Substitutions in a minibinder against a plant PDS5-like protein

The target is sister chromatid cohesion protein pds5-like from Mesangiospermae, possibly a single domain of it.

Target sequence: MSSSEQELEEQLKETGNSLLNTPSATDELLKLLDDANDLLDNVEQGPPRSMQDALLPLMKALISNELLRHSDVDVKLSVASCLTQITRITAPDAPYDDERMKV

Starting minibinder: SNYYLDIIIDNLIKFLAKMFAESEDDIEEAVKLIREEFADALKDVRDEFKKADEKSYTKLLEKLVEEVILRVESQ

Predicted structure:
């Protein structure tokens, strides 16, 4: 068991769950998105099942209307950066099915 | 392998379109415009993907995604 991988999984779940309850303050939202981007950068392509499960809350939050349709350009850039990283992590599988129904 | 990249690119472009479009019809129009406007950049991503270096094509995707957002925001 890798302690650093277990820590990463816990941080991904925590950050994803916080984003599911989207902060109304833009500076708080940007900090959470920056944290998410930093965490995602540490996830390698083709992760094990436990890491895939840890990503699920974050993946769900990122495609919510609150985040995808947010009016702030920096929020849009950060959300798009997270989605691009998720695409890297899940390749060659698509990260979302049609209409973002499943992962 | 090109089949999976097309799915990945489709997902990203749809999310980009959803960031700016107000209706499902507008989303489909935005997808078309993004594909037309960034066709050369998309070709570069496909060419880089053939090299099988996931970080390299991901960086090109990140630059494309950033450029789309900044272009729309500036009109």
């Amino acid at each position: 068991m890798s302690s650093s991988e277990q820590e990463l999984e816990e941080q991904l779940k925590e950050t994803g769950n916080s984003l599911l309850n989207t902060p109304s303050a833009t500076d708080e939202l940007l900090k959470l998105l920056d944290d998410a981007n930093d965490l995602l950068d540490n996830v390698e392509q083709g992760p094990p099942r436990s890491m895939q499960d840890a990503l699920l809350p974050l993946m769900k939050a990122l495609i919510s209307n609150e985040l995808l349709r947010h009016s702030d350009v920096d929020v849009k850039l950060s959300v798009a950066s997270c989605l691009t990283q998720i695409t890297r992590i899940t390749a060659p599988d698509a990260p979302y099915d049609d209409e973002r129904m499943k992962v | 392998s090109n089949y999976y990249l097309d799915i990945i690119i489709d997902n990203l472009i749809k999310f980009l379109a959803k960031m700016f479009a107000e209706s499902e019809d507008d989303i489909e129009e935005a997808v078309k415009l993004i594909r037309e406007e960034f066709a050369d950049a998309l070709k570069d991503v496909r060419d880089e993907f053939k090299k099988a270096d996931e970080k390299s094509y991901t960086k090109l995707l990140e630059k494309l995604v950033e450029e789309v957002i900044l272009r729309v925001e500036s009109q």

All structures here are computer models, and the binding outcomes drawn from them are predictions rather than measurements.

The first candidate, L70Y, ranks lower than the starting design. Binder Leu70 sits in helix 3 against target Leu77, and tyrosine reaches the same residue without finding a new partner. Elsewhere, binder Glu54 loses touch with target Gln45. The larger, more polar ring may suit this hydrophobic spot less well, and the starting design remains the baseline.

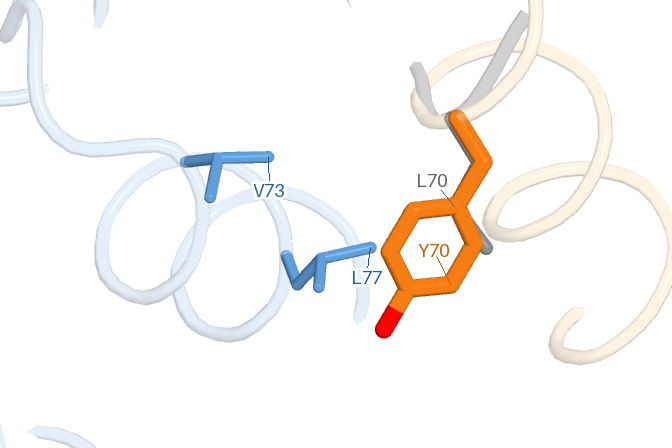
L70Y near target Val73 and Leu77, with the old side chain in gray, the new one in orange and target residues in blue. Here and below, any dashes link polar atoms that lie close in one sampled model; the text follows the consensus of the predictions, so the two can differ.

K14R is predicted to improve binding. Binder Lys14, in helix 1, has no steady partner, whereas arginine lies against target Met101. Farther away, binder Tyr4 gains a hydrogen bond to the backbone of target Thr87 and contacts with target Ala91 and Asp93. Since the charge is unchanged, the benefit may come from arginine's reach or a small reseating of the helix. K14R joins the baseline.

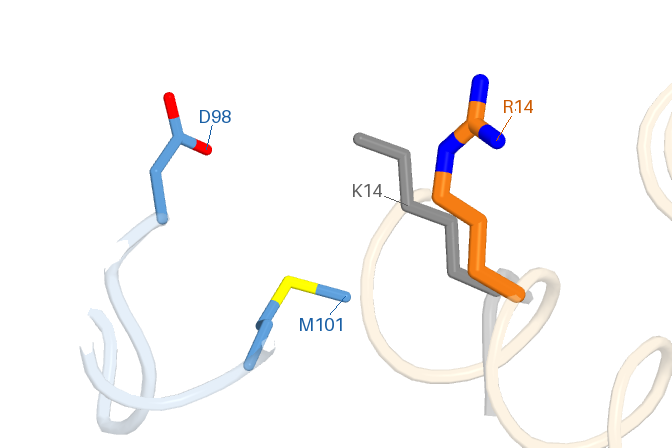
K14R beside target Asp98 and Met101.

With F15V/M19V, the design ranks far lower. Both positions are in helix 1. Binder Phe15 covers target Ile63, Leu68, Leu83, Tyr96 and Met101, while binder Met19 reaches target Leu68, Lys76, Val79 and Ala80. Val15 only grazes target Pro95, Val19 keeps just Leu68, and the binder shifts position. Short, branched side chains probably cannot fill this hydrophobic surface, though neither substitution can be blamed separately. Both are discarded.

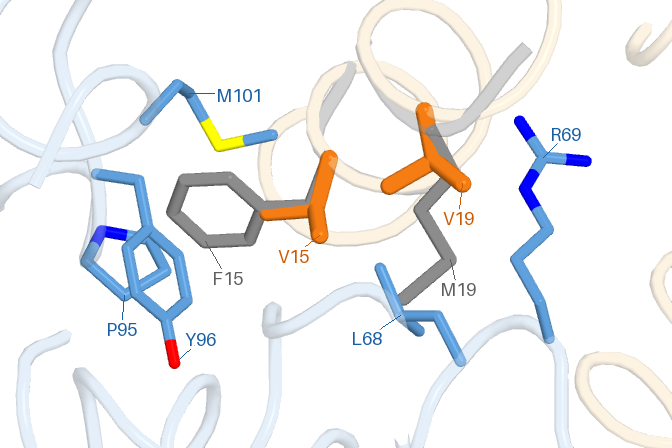
F15V/M19V near target Leu68, Arg69, Pro95, Tyr96 and Met101, with the old binder overlaid on the new pose.

Y3L is predicted to impair binding and is left out. Neither tyrosine nor leucine at this position in the binder's N-terminal loop makes steady contact with the target, so the contacts offer no explanation.

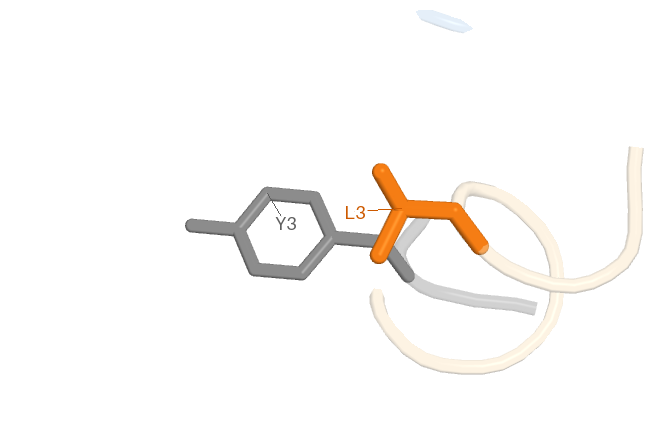
Y3L, with no target residue close enough to be drawn.

Y4T/F15I ranks below the baseline. In the N-terminal loop, threonine keeps Tyr4's contact with target Pro92 but gives up Ala91, Asp93 and the hydrogen bond to the Thr87 backbone. Ile15 retains most of phenylalanine's partners but misses target Leu83, and binder Leu12 comes away from target Leu83 and Thr87. Looser packing along helix 1 may outweigh the contacts gained by binder Ile8 and Asn11. The pair is dropped.

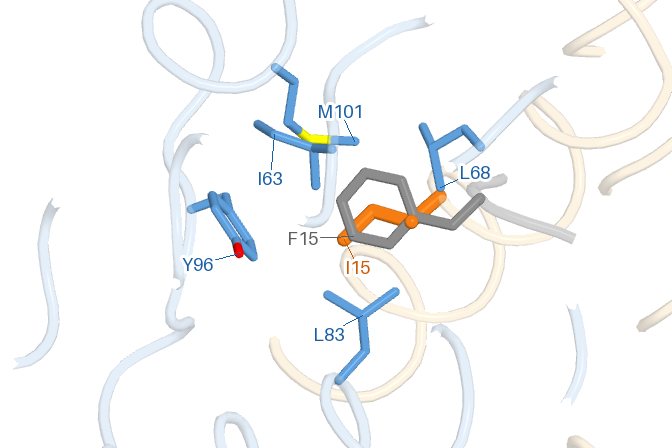
F15I among target Ile63, Leu68, Leu83, Tyr96 and Met101.

For N11Y/K18M/Y57Q, the prediction is improved binding. Binder Asn11, in helix 1, only brushes the target loop around Pro95, whereas tyrosine rests against target Thr87, Ala94, Pro95 and Met101. A broad ring is a natural match for these small, largely nonpolar surfaces.

Met18 keeps lysine's contact with target Leu68 and its backbone hydrogen bond to Arg69, and adds Arg100. Removing a positive charge near those arginines may help. Gln57, in helix 3, loses a faint contact with target Ala91, and binder Arg14 now hydrogen bonds to the backbone of target Arg100. The credit cannot be divided, and all three substitutions enter the baseline.

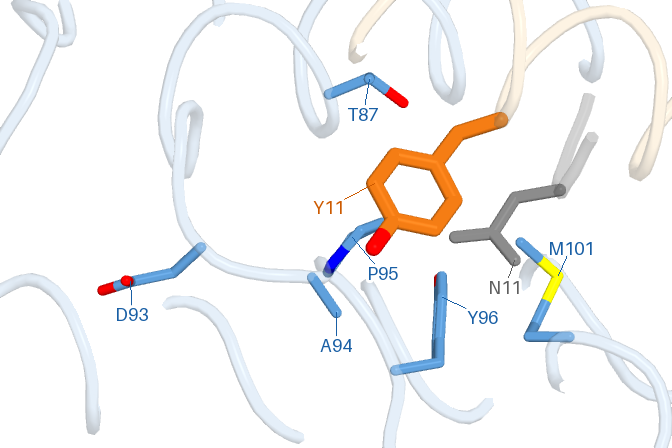
N11Y beside target Thr87, Asp93, Ala94, Pro95, Tyr96 and Met101.

E28D/E73D leaves predicted binding about the same. Both substitutions shorten an acidic side chain. Binder Asp28, in helix 2, loses marginal contact with target Lys102 and Val103, while binder Asp73, in helix 3, keeps target Val73 but no longer reaches Lys76. These peripheral contacts appear dispensable, and the baseline stands.

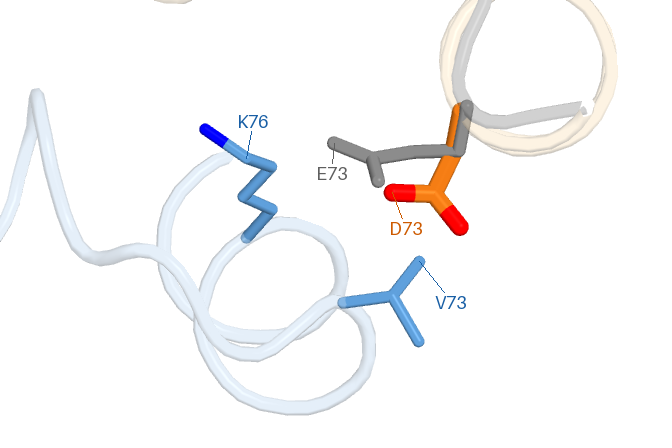
E73D near target Val73 and Lys76.

L61H/I69Q is predicted to impair binding severely. In helix 3, binder Ile69 lies against target Lys76 and Leu77, but glutamine leaves both and merely skims Val73. His61 makes firmer contact with target Thr84 than leucine does, yet binder Leu12 and Glu62 lose that residue. Replacing two hydrophobic side chains with polar ones plausibly disrupts how this helix sits, although their separate effects are unknown. Neither is kept.

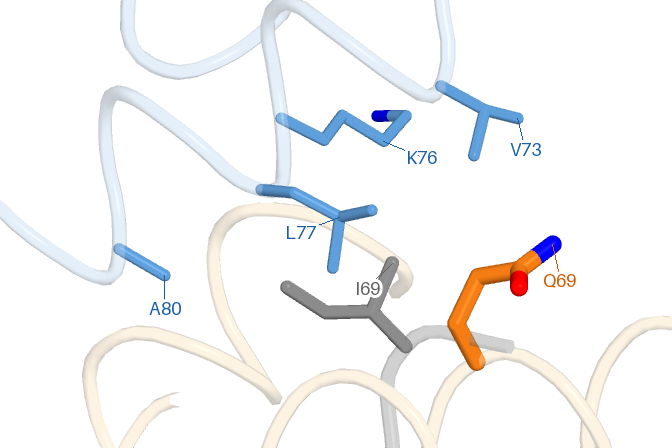
I69Q with target Val73, Lys76, Leu77 and Ala80.

R14K/E66K ranks level with the baseline and is not adopted. Binder Lys14 still touches target Met101 but loses Val103 and the hydrogen bond to the Arg100 backbone. Lys66, in helix 3, keeps glutamate's contact with target Leu77 and forms a hydrogen bond to Ser81, while binder Glu62 loses its own. Arginine's earlier advantage is not evident here, perhaps because the surrounding interface has changed.

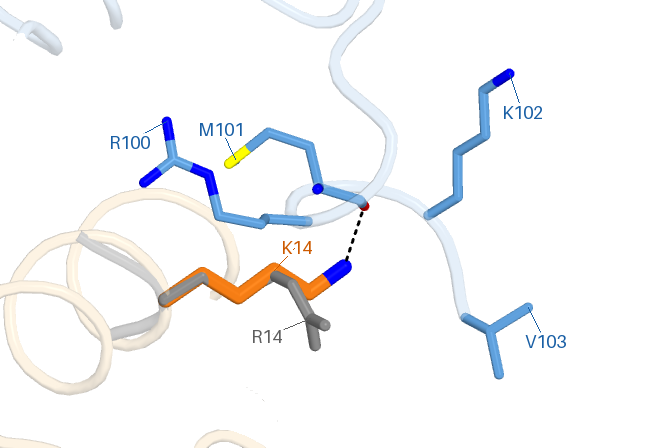
R14K near target Arg100, Met101, Lys102 and Val103.

On its own, E66K makes no appreciable difference to the ranking. The hydrogen bond to target Ser81 again passes from binder Glu62 to Lys66, and contact with target Leu77 persists. Either charge seems acceptable, perhaps because both side chains offer Leu77 a nonpolar stem. This also suggests that lysine here is not masking a large cost of R14K. Glu66 stays.

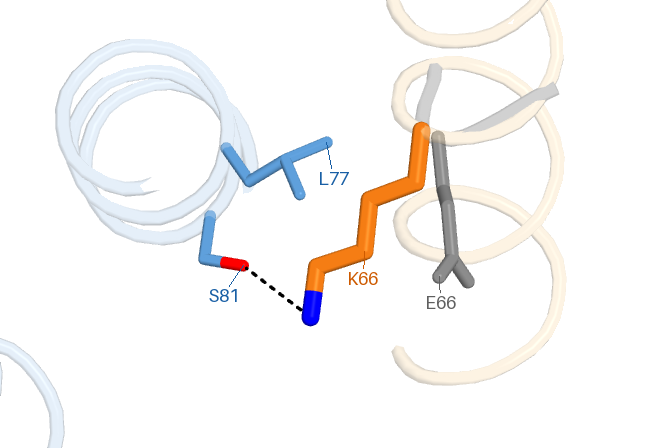
E66K beside target Leu77 and Ser81.

Tried on the current baseline, Y3L ranks about the same. Binder Tyr3 now brushes target Pro92, and leucine has no steady partner. The earlier penalty does not recur, so it may depend on the rest of the design. Tyrosine is retained.

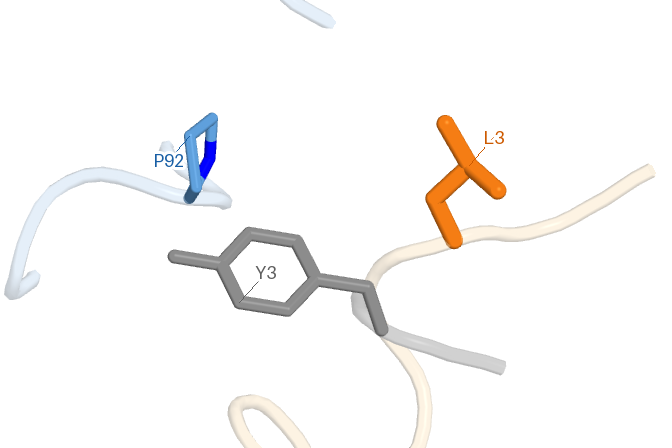
Y3L near target Pro92.

F15Q/E28N has little effect on predicted binding. Binder Gln15 loses phenylalanine's contacts with target Leu83 and Tyr96, but keeps Met101 and hydrogen bonds to Thr87. Binder Tyr11 adds a hydrogen bond to the backbone of target Pro92, while Asn28 makes no steady contact. The new polar interactions may offset the lost packing, so an aromatic ring at position 15 appears optional in this setting. The baseline is unchanged.

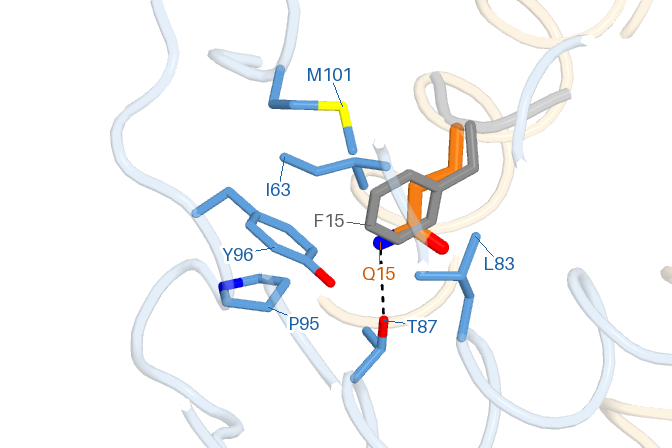
F15Q among target Ile63, Leu83, Thr87, Pro95, Tyr96 and Met101.

The ranking also holds steady with Y3F/L70I. Binder Phe3 grazes target Pro92 just as tyrosine does, and Ile70 has only a light contact with target Leu77. Set beside L70Y, this suggests that position 70 tolerates looser aliphatic packing better than a bulky ring. Neither substitution is carried forward.

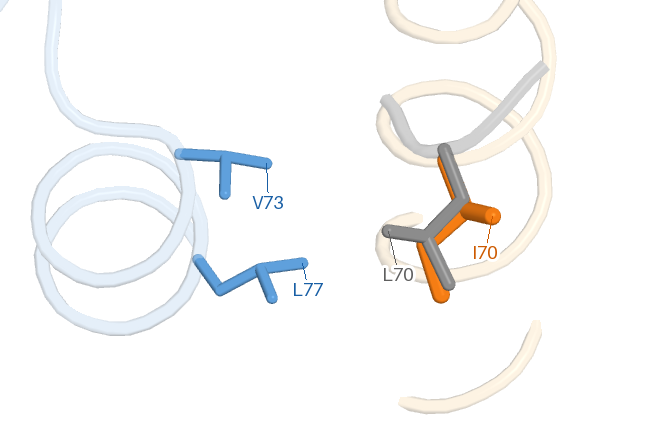
L70I near target Val73 and Leu77.

I7D/I27V/T58V comes out roughly even with the baseline. Binder Asp7, in helix 1, loses a slight contact with target Pro92, and Val27, in helix 2, falls short of target Arg100. Val58, in helix 3, settles against target Arg88, which threonine only skims. Small losses and gains may cancel, or these positions may matter little. The set is not adopted.

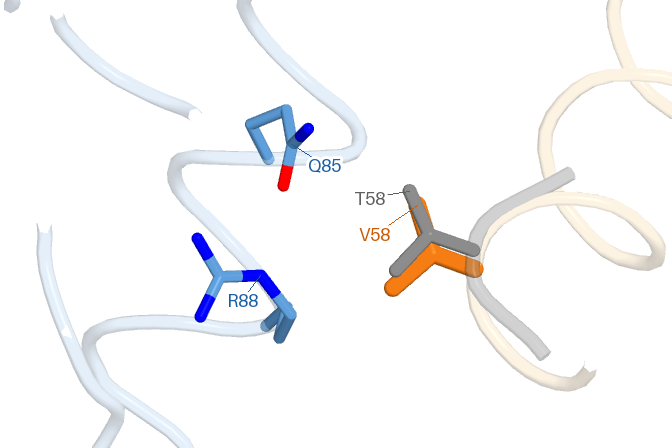
T58V beside target Gln85 and Arg88.

No real change in binding is predicted for Y3L/E24D/T58V. Binder Leu3 again has no steady partner, and Asp24, in helix 2, preserves both glutamate's charge and its contact with target Arg100. This time Val58 only brushes target Gln85 and Arg88, so its closer fit is not consistent. The baseline stays as it is.

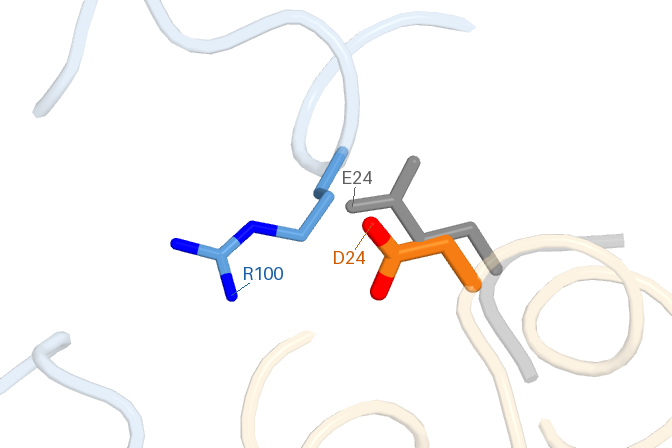
E24D next to target Arg100.

Y4V/I8D ranks higher and becomes the baseline. Binder Val4 keeps target Pro92 but gives up tyrosine's contacts with Gln45 and Ala91. Binder Asn2 takes over both and forms a backbone hydrogen bond to Gln45, so the smaller side chain may make room for the N-terminus. In helix 1, Asp8 touches target Thr87 and Ala91 as isoleucine does, with no new salt bridge to explain the gain. Small size is no guarantee, given Y4T/F15I, and neither substitution is tested alone.

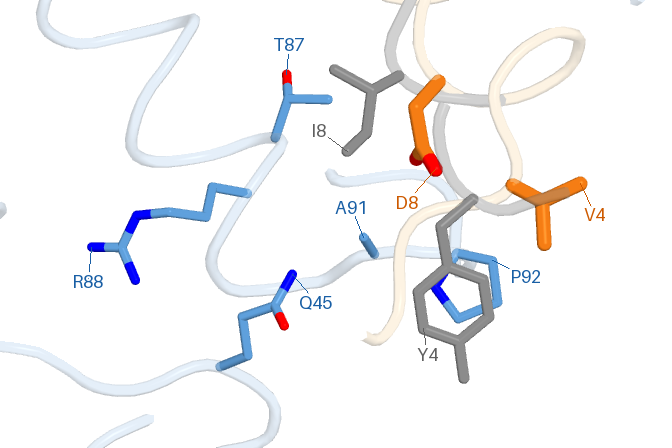
Y4V/I8D near target Gln45, Thr87, Arg88, Ala91 and Pro92.

R14S leaves the ranking essentially unchanged. Serine keeps contact with target Met101 but loses the hydrogen bond to the Arg100 backbone, while binder Ile27 and Glu28 pick up target Val103. As with R14K, that bond seems unnecessary in the developed interface. Arg14 remains in the baseline.

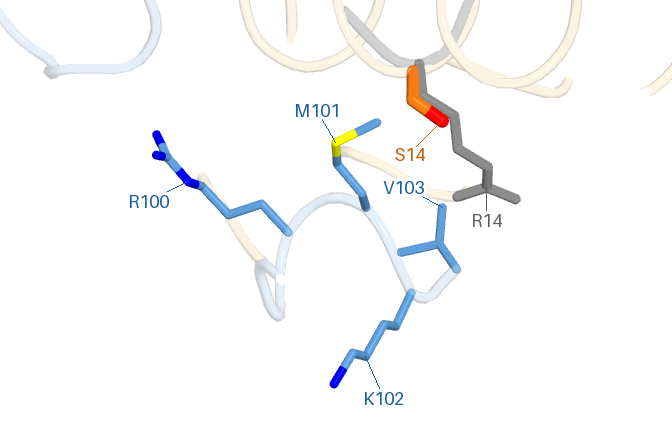
R14S with target Arg100, Met101, Lys102 and Val103.

V4I/A21D is predicted to impair binding. Binder Ile4 loses target Pro92 and only grazes Ala91, and binder Asn2 loses its hold on target Gln45 and Ala91. Asp21, in the loop after helix 1, keeps alanine's backbone hydrogen bond to target Arg69 but gains no salt bridge. The disturbed N-terminus is a plausible cause, though a cost from aspartate cannot be excluded. The pair is discarded.

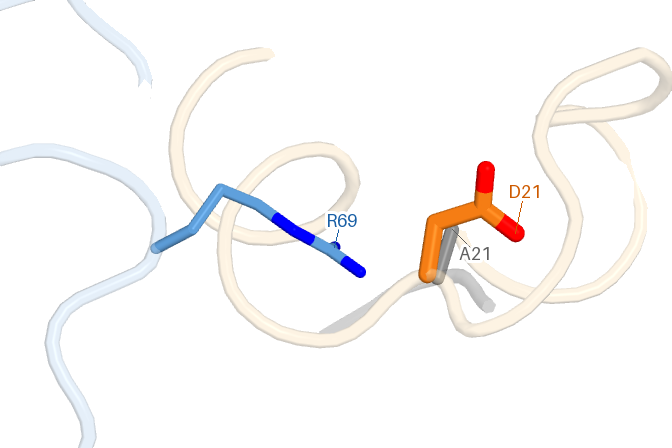
A21D beside target Arg69.

The best design overall carries Y4V/I8D/N11Y/K14R/K18M/Y57Q. It ranks far higher than the start, and its interface is predicted with confidence.

Final minibinder: SNYVLDIDIDYLIRFLAMMFAESEDDIEEAVKLIREEFADALKDVRDEFKKADEKSQTKLLEKLVEEVILRVESQ

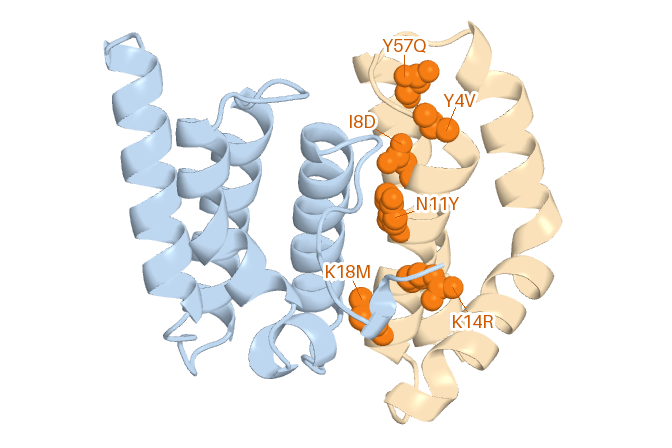
The final complex, with the target in pale blue, the binder in pale orange and side chains that differ from the start as orange spheres.

For this target, the predictions favor a largely hydrophobic face on binder helix 1. That means a broad ring at position 11 against target Thr87 and the Pro92 to Pro95 loop, leucine at 12 against Thr84 and Thr87, and long nonpolar side chains at 18 and 19 around Leu68. Binder position 15 accepts phenylalanine or a hydrogen-bonding glutamine. Backbone hydrogen bonds from binder residues 18, 19, 21 and 22 hold target Arg69.

In helix 3, the predictions favor aliphatic residues at 61, 69 and 70, the last two covering target Leu77. At the N-terminus they favor Val4 together with Asp8, with Asn2 lying against target Gln45. Binder positions 28, 58, 66 and 73 tolerate the changes tried, as does 14 in the later baselines.

The changes to avoid are tyrosine at 70, polar residues at 61 and 69 together, and the combinations that put valine at 15 and 19, threonine at 4 with isoleucine at 15, or isoleucine at 4 with aspartate at 21. Most of these preferences come from grouped substitutions, so the predictions support the combinations more firmly than any single residue.